Fitting a nanobody to a Campylobacter C_GCAxxG_C_C family protein

A surface that mixes oily side chains with charged groups and glycine backbone poses a chemical problem: a binder must cover the nonpolar parts without stranding polar groups away from water. The target here, a C_GCAxxG_C_C family protein from Campylobacter or possibly one domain of it, offered such a surface. All the structures and binding effects described were computed, and none was measured.

Target sequence: MTEEEARTAFGCGQNCTQIVLNQICGDCLSTEMIKNISTCFEGGMYCGKTCGAVVGAYMAIGLKCKNAKDLKAKFDKKFINEFKSLECKDILGYDLSKKDELKEIINQNLFSKICPKAVKFAVDFLDNQN

Starting nanobody: QVQLQESGGGLVQAGGSLRLSCTVSGRSVGDGIMGWFRQAAGKGREFVAAMSWGGDDTYHTDSVKGRFTISKDSAKNTMYLQMNSLKPEDTAVYYCAHGDNGYGYALVSGYDNWGQGTQVTVSS

A model of the two together, with the target as the first chain:
């Protein structure tokens, strides 16, 4: 999955968690189930917490891997090395749960600049483990 | 049951202006969010501007800030997008959208109801 493909999926109404699950788990979960289980995780659960791409990766690891806890630890290490945190507010540099900080995220277009990169990274990591 | 209808699109020369309208019918928007998105050929919908309907919050993406202004007329149940200093890269189908939540202003997934779109074409 390219960064631009991820950006297009966002523009079709998918969230970070949904994109990762559709790419990695589409062969074992229905499109409707993926949409339903991913819905509440966008925007770091709308409170700047765990990035939705990270949540999607955790779900995919749990569904498809025998050594899920070891792979999760490896994923965390690599993701943090690239993005400096697992948390949406730290990855974006602003806490979207705070009105003035949400305005900065939007004014700088950070959802479009950063979130596709996190999704692509999570998908690429999981594709290399299969 | 919120129904949305865009109008005001058209062909305009670079540097020109247009005002888009989005008329809301059916049930009241209430405390929800309203937004403008655009879709260029071969791309997904991208955020342009949004506002809270019951409050004073407005948001504009960086590429349109200072050129586009979102506003509303609550008495007419109508949202507007004033587009000034138009550029060829503003060419797209423009959609208005409504969502019942207060979180997803800049996200396509934050909106539950969409208009059919109005074409804006900016010639060089």
């Amino acid at each position: 999955m390219t960064e631009e493909e991820a950006r297009t999926a966002f523009g079709c109404g998918q969230n970070c968690t949904q994109i990762v699950l559709n790419q990695i788990c589409g062969d074992c979960l229905s499109t409707e189930m993926i949409k339903n289980i991913s819905t509440c995780f966008e925007g770091g659960m709308y409170c700047g917490k765990t990035c939705g791409a990270v949540v999607g990766a955790y779900m995919a690891i749990g569904l498809k891997c025998k050594n899920a806890k070891d792979l999760k630890a490896k994923f965390d290490k690599k993701f943090i090395n690239e993005f400096k945190s697992l948390e949406c507010k730290d990855i974006l540099g602003y806490d979207l749960s705070k009105k003035d900080e949400l305005k900065e995220i939007i004014n700088q277009n950070l959802f479009s600049k950063i979130c596709p990169k996190a999704v692509k990274f999570a998908v690429d990591f999981l594709d290399n483990q299969n | 049951q919120v129904q949305l209808q865009e109008s005001g699109g058209g062909l305009v020369q670079a540097g020109g202006s247009l005002r888009l309208s989005c008329t809301v019918s059916g049930r009241s928007v209430g405390d929800g969010i309203m937004g403008w998105f655009r879709q260029a050929a071969g791309k997904g919908r991208e955020f342009v501007a949004a506002m809270s309907w019951g409050g004073d919050d407005t948001y504009h993406t960086d590429s349109v800030k200072g050129r586009f202004t979102i506003s509303k007329d609550s008495a007419k149940n109508t949202m507007y997008l004033q587009m000034n200093s138009l550029k060829p890269e503003d060419t797209a189908v423009y959609y208005c959208a409504h969502g019942d939540n207060g979180y997803g202003y800049a996200l396509v997934s934050g909106y539950d109801n969409w208009g059919q779109g109005t074409q804006v074409t900016v010639s060089s």

Residues are numbered sequentially along each chain, without an antibody numbering scheme.

In the starting model, the binder's CDR2 met a helical stretch of the target, with Asp57 forming a salt bridge to target Lys99. CDR3 reached the target's Tyr46, Ile106, Phe111 and nearby loops. In the framework, Arg45 hydrogen-bonded to the backbone of target Gly11, Phe47 lay against target Ile106, and Asp62 paired with target Lys113. Each mutant was made from, and compared with, the best design so far, called the incumbent.

Against the starting design, the mutant carrying Y59E, V108T and S109T likely lost heavily on binding. No reliable pose emerged. In CDR2, Tyr59 had covered the target's Leu102, Lys103 and Ile106. In CDR3, Val108 had rested on target Gly11 and Gly13, and Ser109 had hydrogen-bonded to target Glu42. Putting polar groups in place of nonpolar packing may have been costly, though no single swap could be blamed.

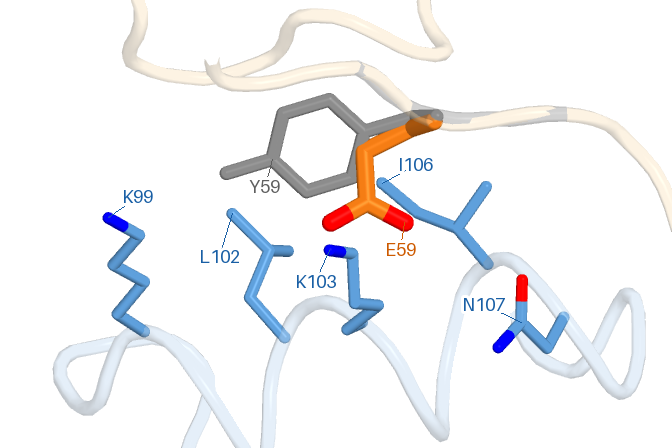
Y59E is overlaid on the earlier pose near target Leu102, Lys103 and Ile106, with the old side chain gray, the new one orange and target residues blue. These views use one predicted model apiece and draw its polar contacts as dashes; the text goes by what most predictions agree on, which may be fewer bonds.

What D57Q, T58N and S109L produced was much weaker predicted binding. The mutant could not be placed with confidence. Glutamine lacked the charge that Asp57 offered target Lys99, and leucine lacked the hydroxyl that Ser109 offered target Glu42. The binder's Thr58 had only grazed target Lys103.

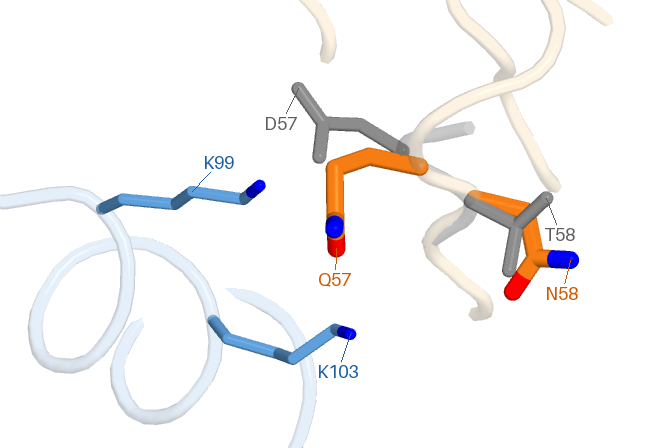
D57Q and T58N are overlaid on the earlier pose beside target Lys99 and Lys103.

Benchmarked against the incumbent, G104F with A106V ranked far lower for predicted binding. Its pose was uncertain. In CDR3, Gly104 had just brushed target Tyr46, while Ala106 had fitted against target Ile106 and Phe111. Either enlargement might have crowded the loop.

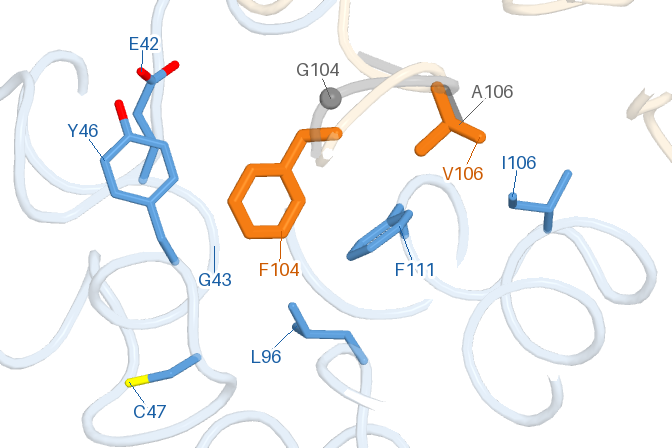
G104F and A106V are shown with target Tyr46, Ile106 and Phe111.

Y59L alone likely lost to the incumbent by a wide margin. With no dependable pose left, the inference was that being nonpolar was not enough here. Leucine, like glutamate earlier, lacked the broad ring that had spanned the target's Leu102, Lys103 and Ile106.

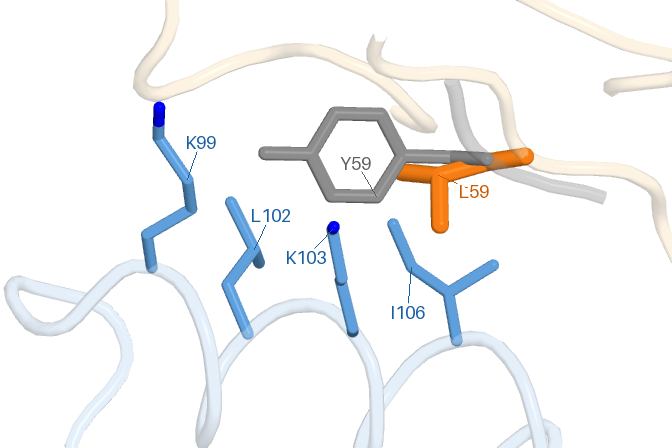
Y59L is shown with target Lys99, Leu102, Lys103 and Ile106.

The pair G104R and S109V gave much weaker predicted binding. No convincing complex formed in the model. Arginine put a long, charged chain where glycine had skimmed target Tyr46, and valine could not supply serine's hydrogen bond to target Glu42.

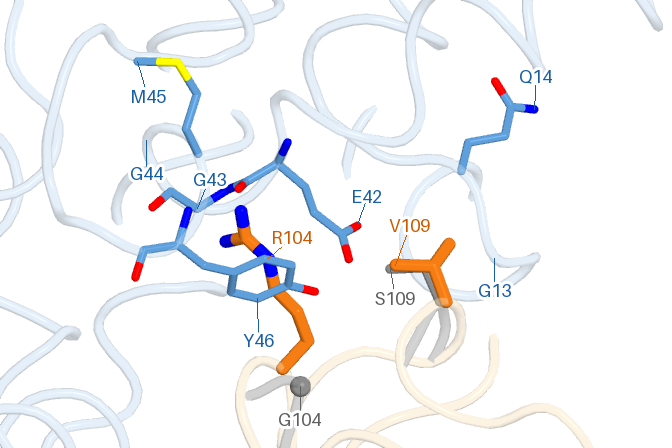
G104R and S109V are overlaid on the earlier pose near target Glu42 and Tyr46.

The mutant combining S28T, T58D and G104L ranked higher than the incumbent for predicted binding. Position 28, in CDR1, had no steady contact before or after, and Asp58 grazed target Lys103 as threonine had. Leu104, however, packed against target Glu42 and Tyr46, and the binder's His60 gained a backbone hydrogen bond to target Asn107. Leucine filling the space beside glycine was a plausible explanation, although it was not tested alone. All three swaps were carried forward.

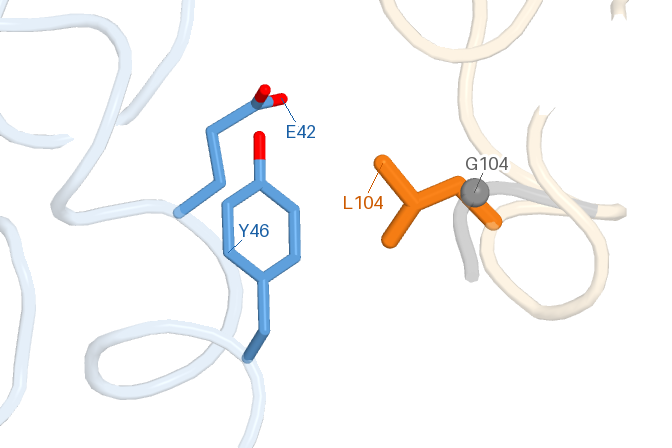
G104L is shown with target Glu42 and Tyr46.

Against this new incumbent, L107R with S109I likely lost badly on binding. The model found no trustworthy pose. Arginine brought a charge to where CDR3's Leu107 had lain on the ring of target Phe111, and isoleucine removed the hydroxyl directed at target Glu42.

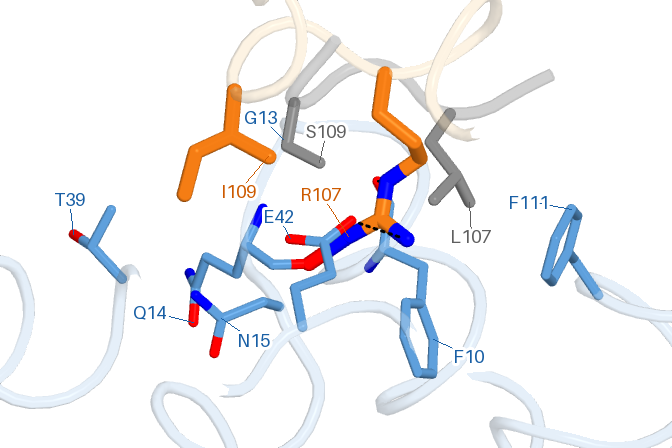
L107R and S109I are shown with target Phe10, Glu42 and Phe111.

What Y103H, Y105L and V108Y produced was a steep fall in predicted binding. The placement became unreliable. The binder's Tyr103 had packed against target Tyr46 and its Tyr105 against target Ile106, and both were made smaller. Meanwhile, a large ring replaced the compact valine lying on target Gly11 and Gly13, where room may have been scarce.

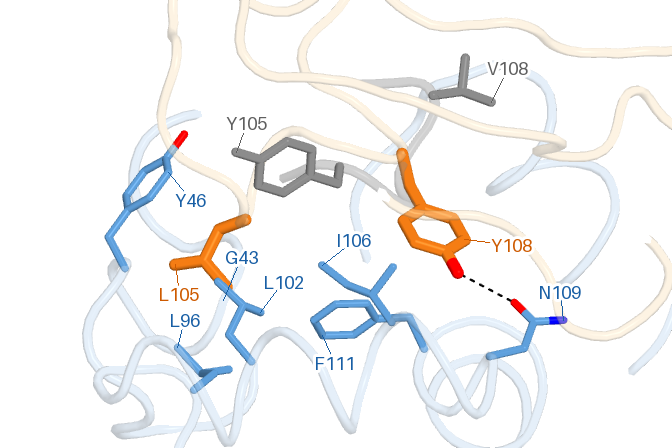
V108Y and Y105L are shown with target Tyr46, Leu102, Ile106 and Phe111.

The D57A, A106N and S109D mutant ranked far below the incumbent for predicted binding. It had no credible pose, and each swap carried a possible cost. Alanine gave up the salt bridge to target Lys99, asparagine brought a polar amide to target Ile106, and aspartate set a negative charge where serine had bonded to target Glu42.

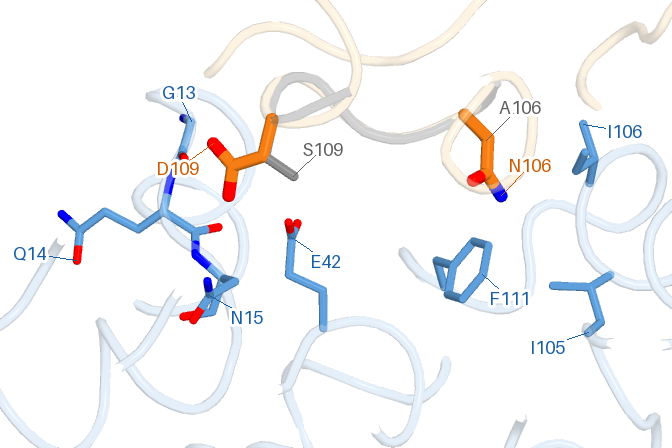
A106N and S109D are overlaid on the earlier pose near target Glu42, Ile106 and Phe111.

Against the incumbent, D58E with Y105K likely won on binding. Glu58 only brushed target Lys103 and Asn107. Lys105 still packed against target Ile106, presumably through the hydrocarbon part of its chain. The neighboring Leu104 gained contact with target Gly43 and Leu96, suggesting that CDR3 had settled more closely. Both swaps were kept.

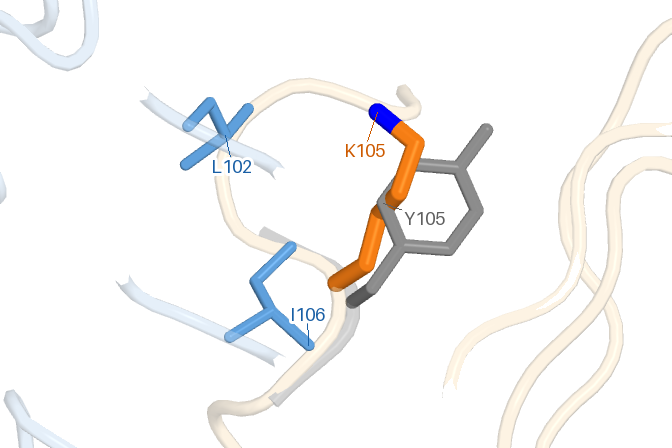
Y105K is shown with target Leu102 and Ile106.

Together, L104Y and L107D produced far weaker predicted binding. The pose was no longer dependable. Leu104 had nestled among the target's Glu42, Gly43, Tyr46, Leu96 and Phe111, a space that may not have suited a rigid ring. Aspartate was also a poor chemical replacement for the leucine covering target Phe111.

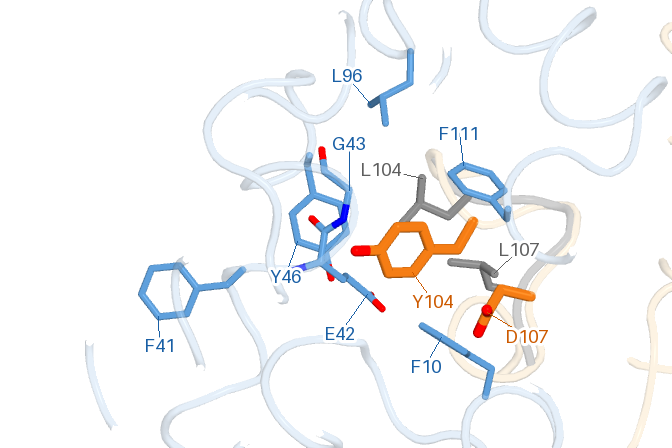
L104Y and L107D are overlaid on the earlier pose near target Tyr46, Leu96 and Phe111.

Benchmarked against the incumbent, E58D ranked higher for predicted binding. The restored Asp58 made a backbone hydrogen bond to target Lys103, although the binder's Thr61 lost a hydrogen bond to target Asn109. The shorter side chain may have helped CDR2 seat itself. This mutant became the incumbent. Because it differed from the S28T, T58D, G104L design only by Y105K, the earlier gain could now be credited to the lysine.

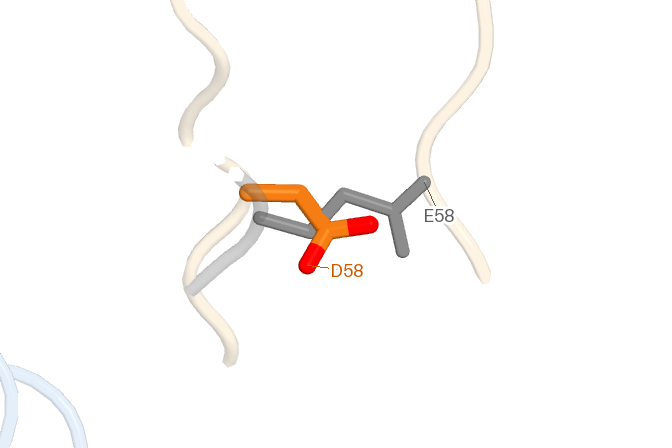
E58D is shown with no target residue near enough to be drawn.

L104E likely lost to the incumbent on binding. Leucine's packing gave way to a carboxylate close to the like charge of target Glu42, so repulsion and lost nonpolar contact probably both contributed. The binder's Tyr103 picked up packing against target Glu42 and Gly43, and a hydrogen bond to the latter's backbone, but these did not compensate.

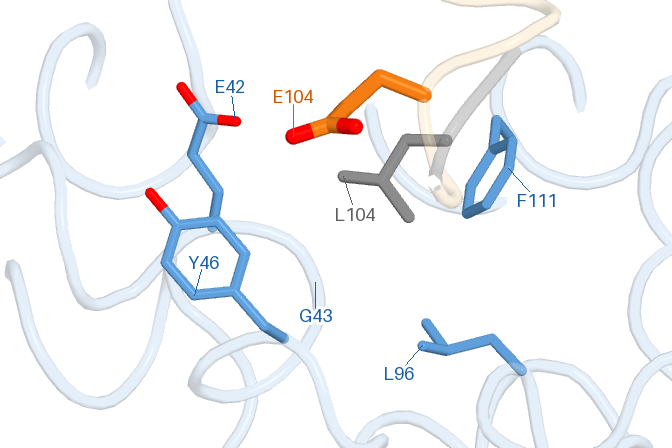
L104E is shown with target Glu42, Gly43, Tyr46, Leu96 and Phe111.

What L107M produced was essentially unaltered predicted binding. Methionine kept leucine's contact with target Phe111 and also reached target Phe10. A flexible nonpolar chain thus seemed acceptable, but the extra contact brought no clear benefit, and leucine stayed.

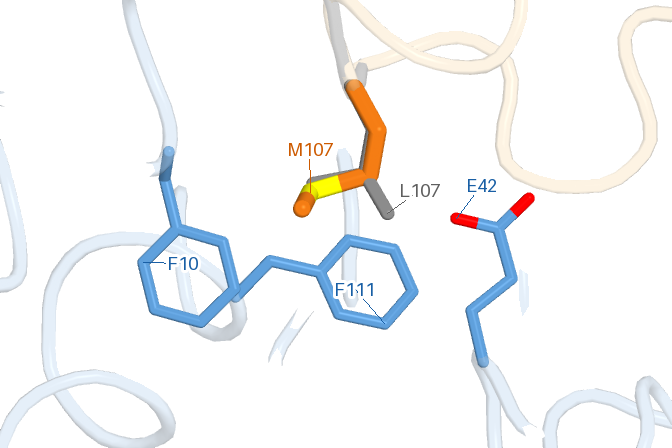
L107M is shown with target Phe10, Glu42 and Phe111.

The D57T and D58R mutant ranked far lower than the incumbent for predicted binding. It could not be positioned reliably. Threonine removed the charge paired with target Lys99, and arginine added a positive charge near target Lys103. This part of CDR2 had gone from acidic to basic while facing lysines, a probable mismatch.

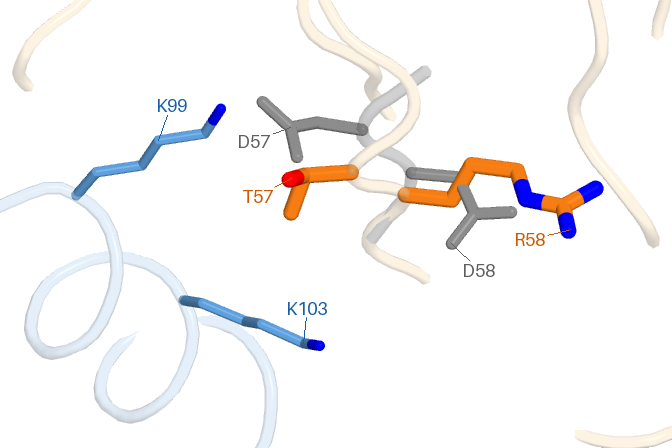
D57T and D58R are shown with target Lys99 and Lys103.

Against the incumbent, N101D, A106G and L107Y together likely lost heavily on binding. Position 101 in CDR3 made no steady contact as either residue. Gly106, lacking alanine's methyl group, scarcely reached target Ile106, while Tyr107 packed against target Phe10 and Phe111. The binder's Tyr103 gained contact with target Ser97, but Leu104 lost target Leu96. The loop may have shifted into a poorer fit.

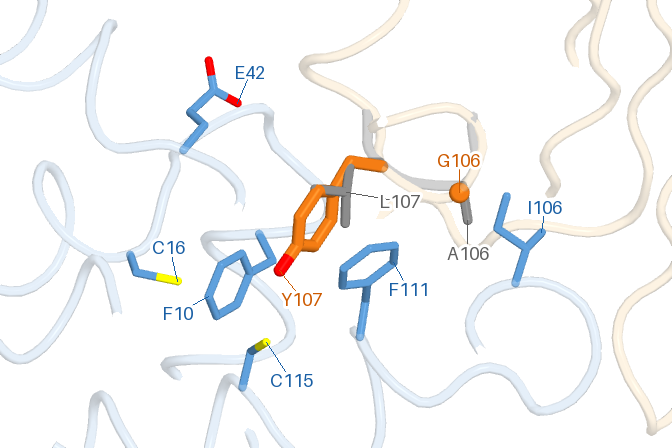
L107Y and A106G are shown with target Phe10, Ile106 and Phe111.

The single swap K105W produced much weaker predicted binding. Tryptophan still touched target Ile106, but backbone hydrogen bonds vanished elsewhere: from the binder's Asp58 to target Lys103, and from its His60 and Asp62 to target Asn107. The bulky ring may have pushed the binder off that helix. This reading also fitted the advantage of slender lysine over tyrosine.

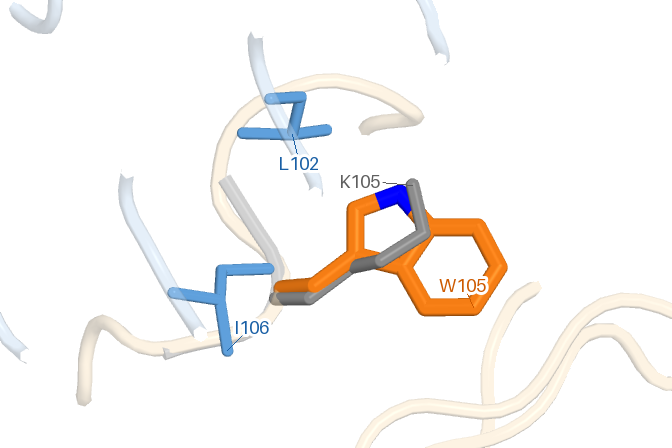
K105W is shown with target Leu102 and Ile106.

Benchmarked against the incumbent, the D57S, Y103L and A106S mutant ranked far lower for predicted binding. No secure pose was found. It gave up the salt bridge to target Lys99 and the ring that met target Tyr46, and it placed a hydroxyl beside nonpolar target Ile106. Their separate costs remained unknown.

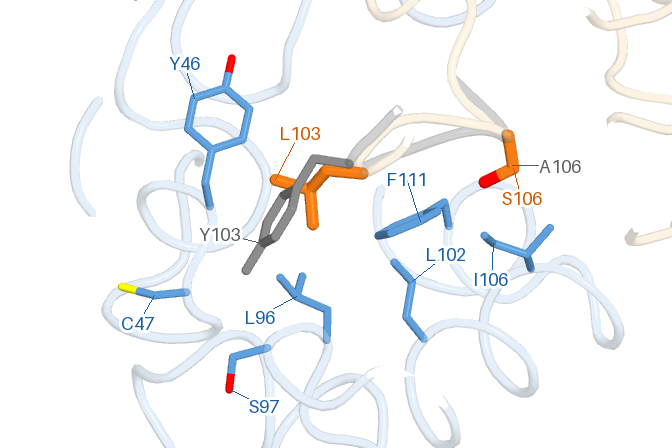
Y103L and A106S are overlaid on the earlier pose near target Tyr46, Ile106 and Phe111.

The best design overall was the one obtained with E58D, which differed from the start by S28T, T58D, G104L and Y105K. Its predicted binding was far better than the starting nanobody's, and its interface was modelled with confidence.

Final nanobody: QVQLQESGGGLVQAGGSLRLSCTVSGRTVGDGIMGWFRQAAGKGREFVAAMSWGGDDDYHTDSVKGRFTISKDSAKNTMYLQMNSLKPEDTAVYYCAHGDNGYLKALVSGYDNWGQGTQVTVSS

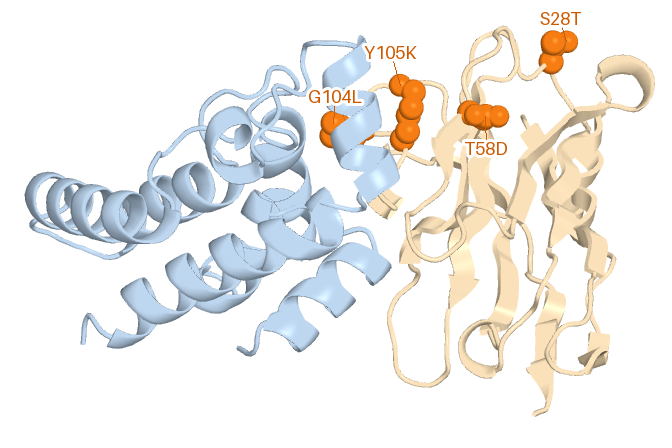
The whole final complex is shown with the target pale blue, the binder pale orange and the side chains that differ from the start as orange spheres.

For this target, the predictions favored nonpolar packing of the right size, bordered by matched polar groups. Single-swap comparisons supported tyrosine at binder position 59, against target Lys103 and Ile106, and leucine at 104, between target Tyr46, Leu96 and Phe111. They also favored lysine over an aromatic ring at 105, aspartate over glutamate at 58, and leucine or methionine equally at 107. The best model retained the framework's hydrogen bonds to target Gly11 and Asn107 and its salt bridge to target Lys113.

The binder's Asp57, Tyr103, Ala106, Val108 and Ser109 were changed only alongside other residues, always unfavorably. With that caution, the predictions favored an acid facing target Lys99, a ring on Tyr46, small nonpolar groups at Ile106 and the Gly11 and Gly13 patch, and a small hydroxyl at Glu42. They argued most directly against negative charge beside target Glu42, bulk at binder position 105 and loss of the ring at binder position 59.